# Reshaping a minibinder against ribosomal protein bL17

A phenylalanine on a β-strand, with two leucines beside it, marks the binding site on bL17, a large ribosomal subunit protein from Burkholderia ambifaria. All structures and effects described here were computed from models of the interface, and none was measured.

Target sequence: MRHRHGLRKLNRTSSHRLAMLRNMSNSLIEHEVIKTTLPKAKELRKVVEPLITLGKKPSLANRRLAFNRLRDRDSVAKLFDVLGPRFANRPGGYLRVLKFGFRVGDNAPMALVELLDRPEVDETENVQEAE

Starting binder, 65 residues: DKAAEYRRIRRLLRQLRRLLRQGGSPENLNKIEITLFFLKRAVAKALGEKVPDEDAEEEEEEEEQ

Computed backbone of the complex, before any changes:
């Protein structure tokens, strides 16, 4: 249950930031590697790690809770069908944030965020499209 | 352990080859850049070189910055 005080702080420019974090979370779940600024990568970790922990406990209530946060059916399906089982025996630390240089122009520190323990089969399945 | 890094190098090379077939859009070039980063990291690990630490352990220290 969200607190009303948090909504006040978020309803201005923070509303756009919440939408951005949701989109980044969906992208990370789908692609398992994304590039973003280092501060955003740290915020993303704080959002996604609880979601992965939630995915380790499949139930109708938990799927609904995850959907309320992600708003994307494919992301929720992957969270519970793939990521939850993958990290079932890991108590935490499902992501790695790697420093990835600085953006030209504003010199913003960049980072890669990746999910851990990716199976070899997933990479070879992508190769099946090769000629 | 070196065998595992060689397997990862091979997987990353296959991914890079696939990306090269998809053309030179800015989005695809970004994916190529990321793939090259992980490939360089995997080669460094296979050579026994130190690679950058995982940021997960540094999160607590950076909150004090």
């Amino acid at each position: 249950m969200r607190h009303r005080h948090g909504l006040r702080k978020l309803n201005r420019t923070s509303s756009h930031r919440l939408a951005m974090l949701r989109n980044m979370s969906n992208s990370l779940i789908e692609h398992e590697v994304i590039k973003t600024t280092l501060p955003k990568a740290k915020e993303l970790r704080k959002v996604v790690e609880p979601l992965i922990t939630l995915g380790k406990k499949p139930s109708l209530a938990n799927r609904r809770l995850a959907f309320n946060r992600l708003r994307d059916r494919d992301s929720v399906a992957k969270l519970f069908d793939v990521l939850g089982p993958r990290f079932a025996n890991r108590p935490g630390g499902y992501l790695r944030v790697l420093k990835f240089g600085f953006r030209v122009g504003d010199n913003a520190p960049m980072a890669l965020v990746e999910l851990l323990d990716r199976p070899e089969v997933d990479e070879t399945e992508n190769v099946q499209e090769a000629e | 352990d070196k065998a595992a890094e060689y397997r990862r190098i091979r997987r990353l090379l296959r991914q890079l080859r696939r990306l090269l077939r998809q053309g030179g859009s800015p989005e695809n070039l970004n994916k190529i850049e990321i793939t090259l980063f992980f490939l360089k990291r995997a080669v460094a690990k296979a050579l026994g070189e130190k690679v950058p630490d995982e940021d997960a352990e540094e999160e607590e220290e950076e909150e004090e910055q």

In the starting model, the binder's second helix laid I34, F37 and F38 across a hydrophobic patch formed by target V33, L98, F100 and L112. Its first helix offered arginines to target glutamates, while an acidic loop met target R45 and R96. Each mutant was made from, and compared with, the working design, meaning the best one so far.

## R7→H + R14→T + F38→K

Binder R7 formed a salt bridge with target E120, R14 grazed target V127, and F38 rested on target V33, L98, L112 and E114. The mutant was a predicted loss and could not be placed reliably. Putting a charge against the hydrophobic patch is a plausible cause, though the substitutions were not separated.

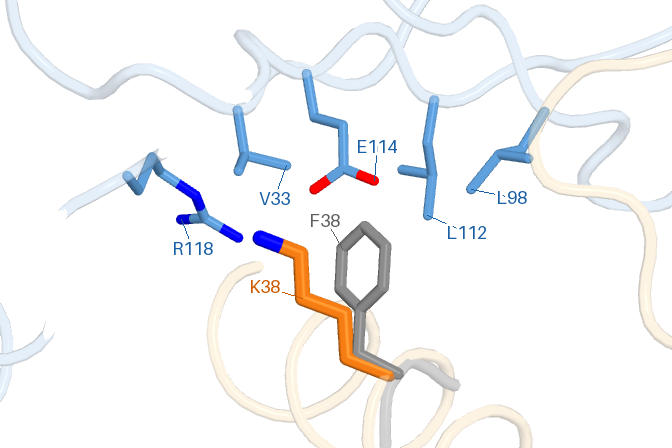
F38→K laid onto the earlier pose, with the old side chain gray, the new one orange, and target V33, L98, L112 and E114 blue. Each close-up shows one of several predicted models, with close polar atoms joined by dashes; some don't hold up in repeat predictions, and the text doesn't count them.

## E54→M

In the binder's loop, E54 lay against target R96 in a salt bridge. Methionine left predicted binding about level and was not kept. The binder shifted, M54 reached target L38, V97 and K99 and made a backbone hydrogen bond to V97, and helix 2 picked up contacts. These may simply have offset the lost ion pair.

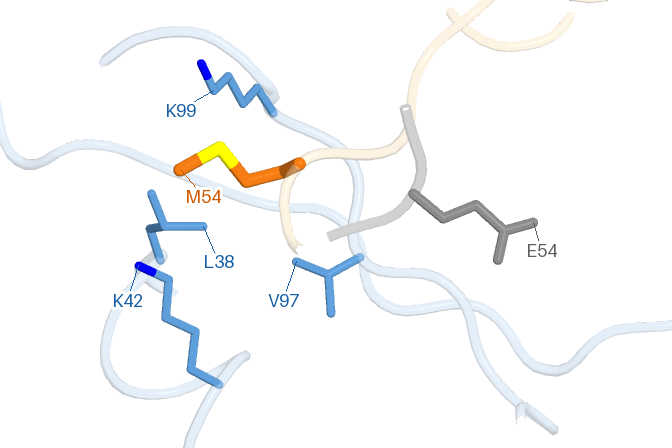
E54→M near target L38, K42, V97 and K99, with the old binder laid onto the new pose.

## E62→D

E62, in binder helix 3, had no stable partner on the target. Shortening it made no real difference to the prediction. The pose moved, but aspartate also stayed out of contact, and E62 remained.

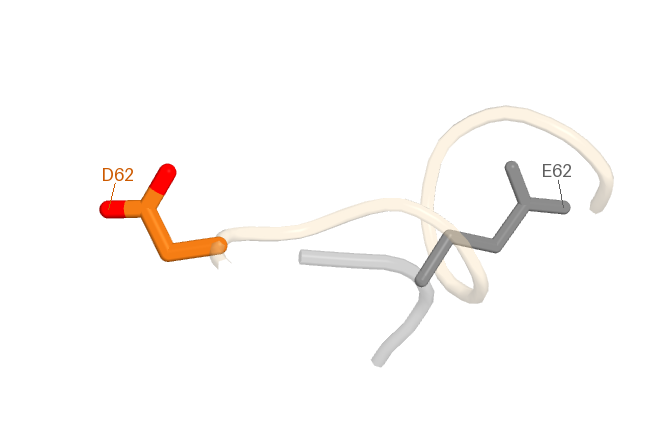
E62→D overlaid in the new pose, with no target residue nearby.

## R18→Q

Binder R18, in helix 1, made no consistent target contact at this stage. The mutant came out about even and was set aside. Glutamine found no partner either, despite a shift in pose.

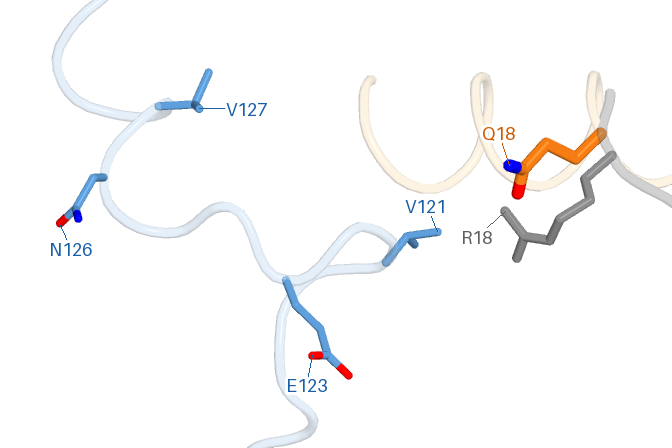
R18→Q with target V121, E123, N126 and V127.

## E33→K

From helix 2, binder E33 paired with target K35 and leaned on target F100. Reversing the charge was predicted to be neutral, and glutamate stayed. Lysine kept the F100 contact but lost the salt bridge, while in the shifted pose binder R14 paired with target D122. The K35 bridge therefore looked replaceable.

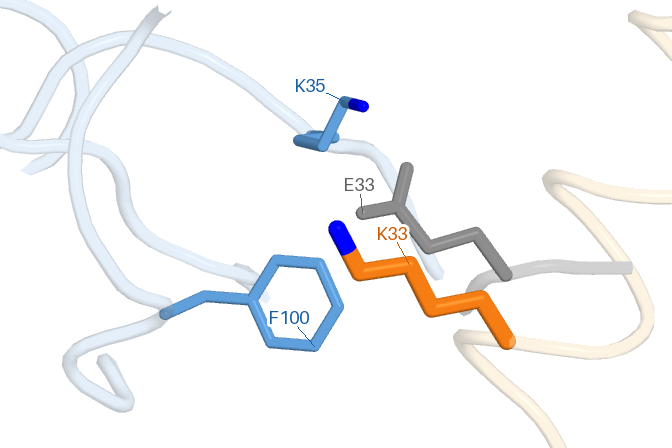
E33→K beside target K35 and F100.

## E33→Y + I34→H + D55→E

Binder E33 touched target K35 and F100, I34 sat on target L112, and D55 paired with target R45. Changing all three brought a predicted loss, with no dependable pose. A polar histidine may suit the leucine surface poorly, but the other substitutions could have contributed.

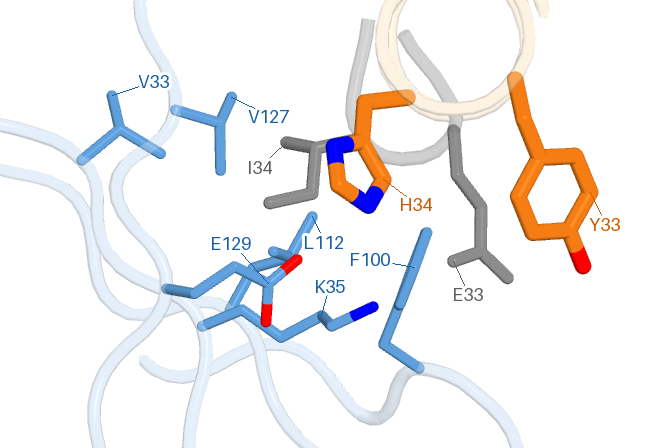
I34→H and E33→Y among target V33, K35, F100 and L112.

## E54→Y + D55→S + E59→K

The binder's loop acids E54 and D55 bridged to target R96 and R45 respectively, while E59 in helix 3 was free. Neither gain nor loss was predicted, and the working design stood. Much like methionine, Y54 hydrogen-bonded to the backbone of target V97 and lay against target L38, K42 and K99. Lost salt bridges probably cancelled this: both in the loop went, as did the one from binder R7 to target E120 when the pose moved.

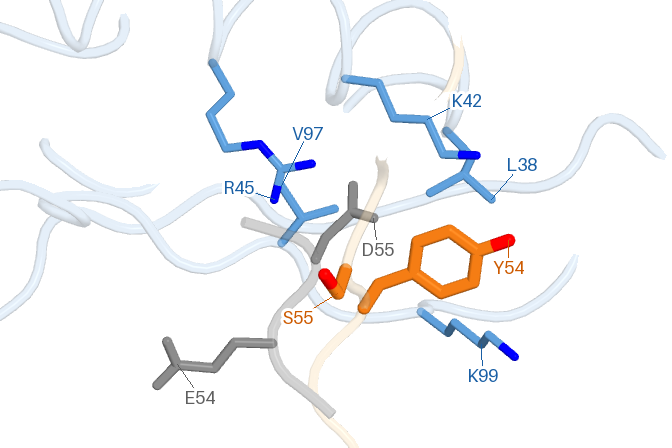
E54→Y and D55→S overlaid in the new pose, with target L38, K42, R45, V97 and K99.

## L13→R + D53→G + D55→T

Of these binder residues only D55 held the target, through R45; L13 in helix 1 and D53 in the loop had no lasting contacts. The result was a predicted gain, and all three substitutions were carried forward.

G53 made a backbone-to-backbone hydrogen bond with target K99, which T55 also brushed, while R13 stayed free. In the shifted pose, binder R8 paired with target E123 and binder R11 met target V121. Glycine's flexibility may have let the loop approach the strand, although this mutant alone cannot assign the credit.

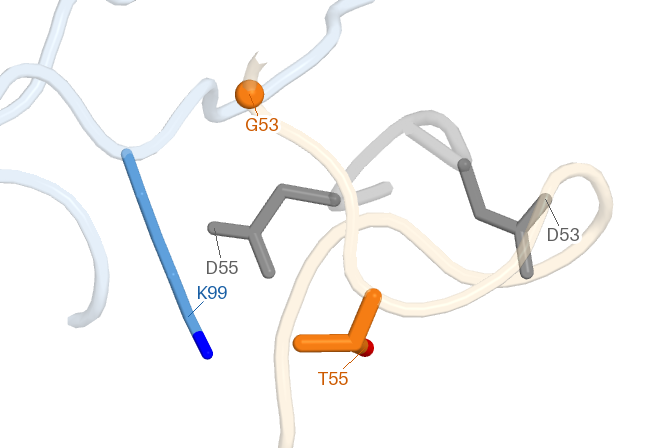
D55→T and D53→G by target K99, with the old binder laid onto the new pose.

## Q22→R

Q22 in binder helix 1 had no regular partner. Arginine gave a predicted gain and joined the working design. It formed a salt bridge with target E125, and binder K31 closed on the same glutamate. A longer, positive side chain seems well matched to this acidic target loop.

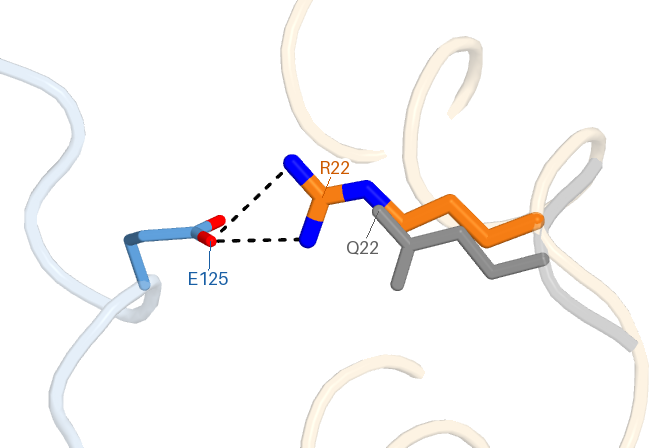
Q22→R with target E125.

## I34→L + F38→Y + G53→F

Binder I34 now touched target F100, L112, T124 and V127. F38 covered target V33, L98, L112, E114 and T124, and G53 held the backbone of target K99. A large predicted loss followed, and no reliable pose emerged. Even conservative changes may crowd the patch, but losing the glycine could have mattered as much.

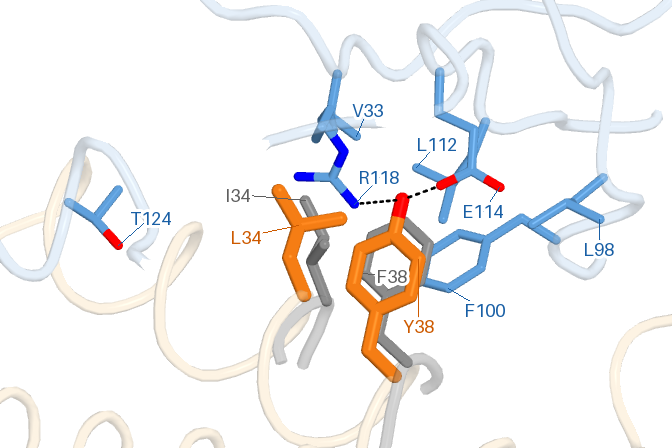
F38→Y and I34→L amid target V33, L98, F100, L112 and E114.

## I34→V

Here binder I34, lying on target F100, L112, T124 and V127, was trimmed by one carbon. The prediction hardly changed, so the mutant was not adopted. Valine reached the same residues, suggesting that the extra carbon added little.

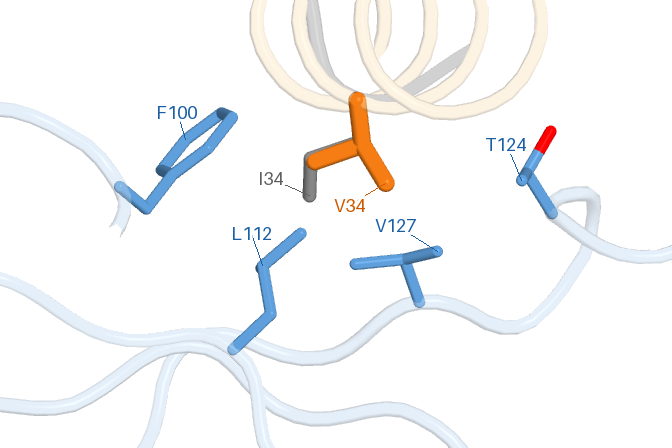
I34→V against target F100, L112, T124 and V127.

## Q15→Y + E33→G + F37→V

Binder Q15, in helix 1, lay against target D122 and hydrogen-bonded to target T124 and the E123 backbone. Binder E33 met target K35 and F100, and F37 spanned target L98, F100 and L112. The predicted loss was large, leaving no trustworthy pose. Each substitution offers a possible cause: tyrosine cannot copy glutamine's hydrogen bonding, glycine weakens helices, and valine covers less surface than phenylalanine.

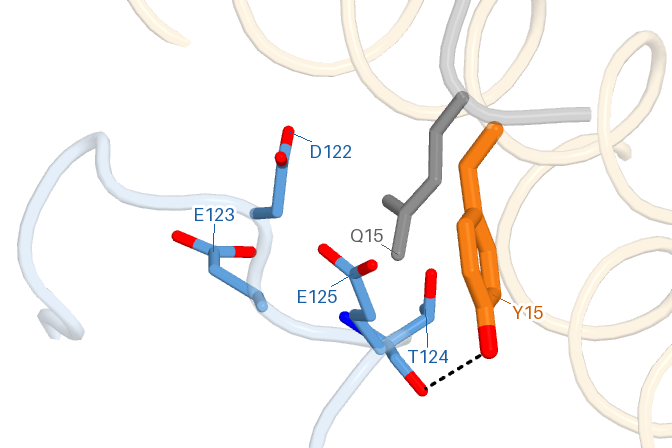
Q15→Y beside target D122, E123, T124 and E125.

## N30→L

N30, early in binder helix 2, hydrogen-bonded to target K35. Leucine produced a predicted gain and was retained. It settled against target V127, Q128 and E129, while binder E58 came to rest on target R96. Nonpolar packing along the target's tail was apparently worth more than the hydrogen bond.

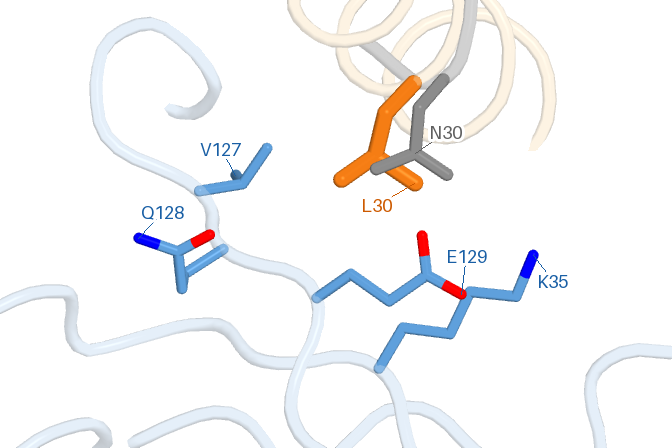
N30→L with target K35, V127, Q128 and E129.

## L20→R

L20 in binder helix 1 made no persistent contact with the target. Arginine caused a large predicted loss, and the binder's placement became uncertain. Interface contacts do not explain this; the leucine may support the binder's own fold.

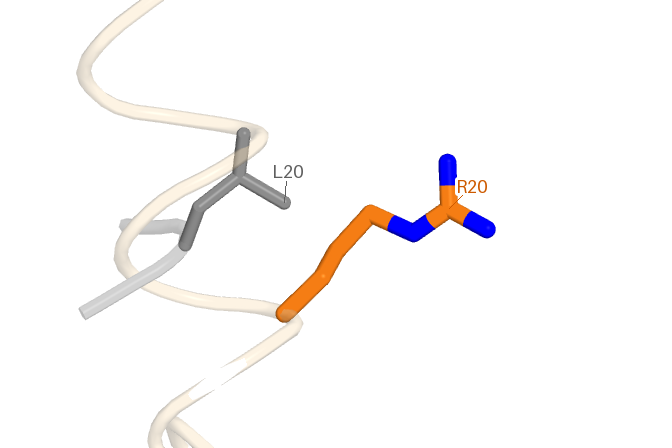
L20→R laid onto the earlier pose, with no target residue nearby.

## E63→A

Binder E63, near the end of helix 3, had no steady partner. Predicted binding was essentially unchanged with alanine, which also engaged nothing and was not kept. As at position 62, the side chain seemed to matter little.

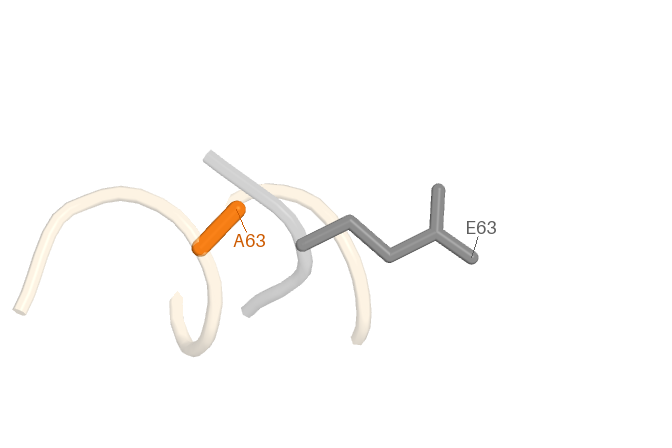
E63→A overlaid in the new pose, with no target residue close enough to draw.

## Q15→I + E33→F + I34→Y

In the working design, Q15 touched target D122, E33 met target K35 and F100, and I34 lay on target F100, L112 and V127. This mutant suffered a large predicted loss and had no convincing pose. Two new aromatic rings may have overfilled the space around F100, though removing the polar glutamine could also have hurt.

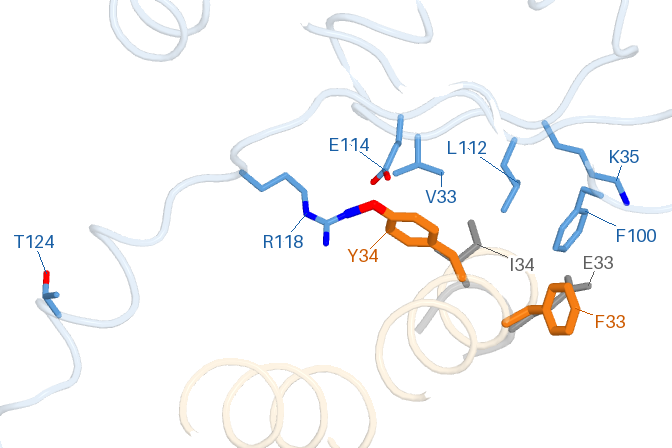
I34→Y and E33→F among target V33, K35, F100 and L112.

## G53→L

Binder G53 tied the loop to the backbone of target K99. Replacing it alone gave a predicted loss. Leucine made no stable contact, and binder I34 and E58 came off target F100 and R96 respectively. New contacts from binder L30, K31 and T35 evidently did not compensate. Since the original aspartate also lacked the backbone bond, that bond probably depends on glycine's small size or flexibility.

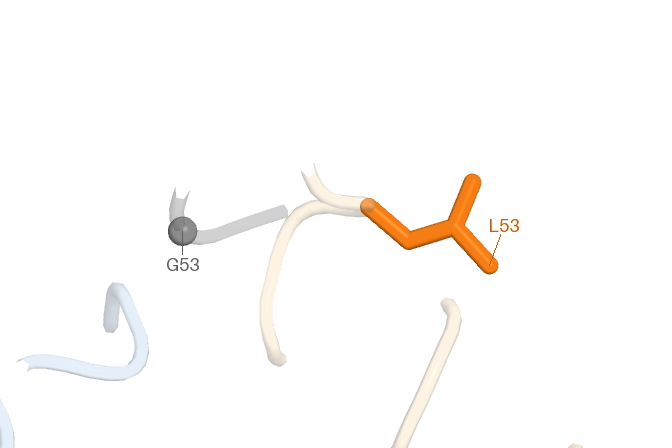
G53→L overlaid in the new pose, with no target residue in range.

## I34→V + V51→P + A56→E

Binder I34 rested on target F100, L112 and V127, whereas V51 in the loop and A56 in helix 3 had no firm contacts. Together the substitutions yielded a predicted gain and were kept. V34 held the same partners and neither P51 nor E56 acquired any, so the contacts offer no explanation. Valine alone had been neutral in an earlier design. Proline may have stiffened the loop, or glutamate may have complemented the target's positive charges.

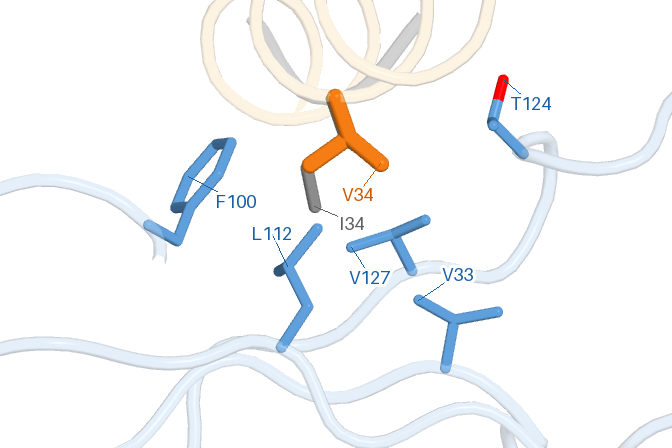
I34→V with target V33, F100, L112, T124 and V127.

## The final design and what the target wants

That last mutant was the best overall, a large predicted gain over the start with a confidently modelled interface. It carried L13→R + Q22→R + N30→L + I34→V + V51→P + D53→G + D55→T + A56→E.

Final sequence: DKAAEYRRIRRLRRQLRRLLRRGGSPENLLKIEVTLFFLKRAVAKALGEKPPGETEEEEEEEEEQ

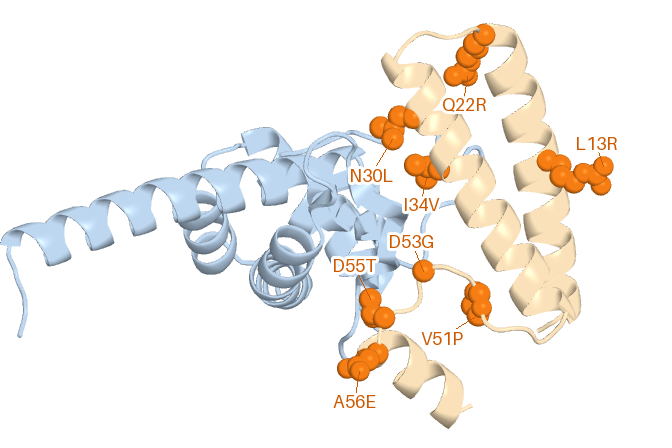
The final complex, with the target pale blue, the binder pale orange and the side chains that differ from the start as orange spheres.

The predictions favor a hydrophobic face on binder helix 2: phenylalanines at 37 and 38 over the target's strands, valine or isoleucine at 34, and leucine at 30 against the target's tail. Beside that face, they favor positive and polar side chains for the target's acidic loop. In the final model, binder R8, R11 and R18 paired with target E123, E120 and D122 respectively, R22 and K31 shared target E125, and binder Q15 and T35 hydrogen-bonded to target T124. Further along the binder, glycine at 53 appears to permit the backbone bond to target K99, while E57 and E58 pair with target R45, and E58 also with target R96.

The models argue against a bulky residue at binder position 53 and against arginine in place of L20. They also discourage replacing F37, F38 or Q15, or putting a ring at 34, although those warnings come only from combined substitutions. The charge at binder position 33 and the side chains at 62 and 63 made little predicted difference.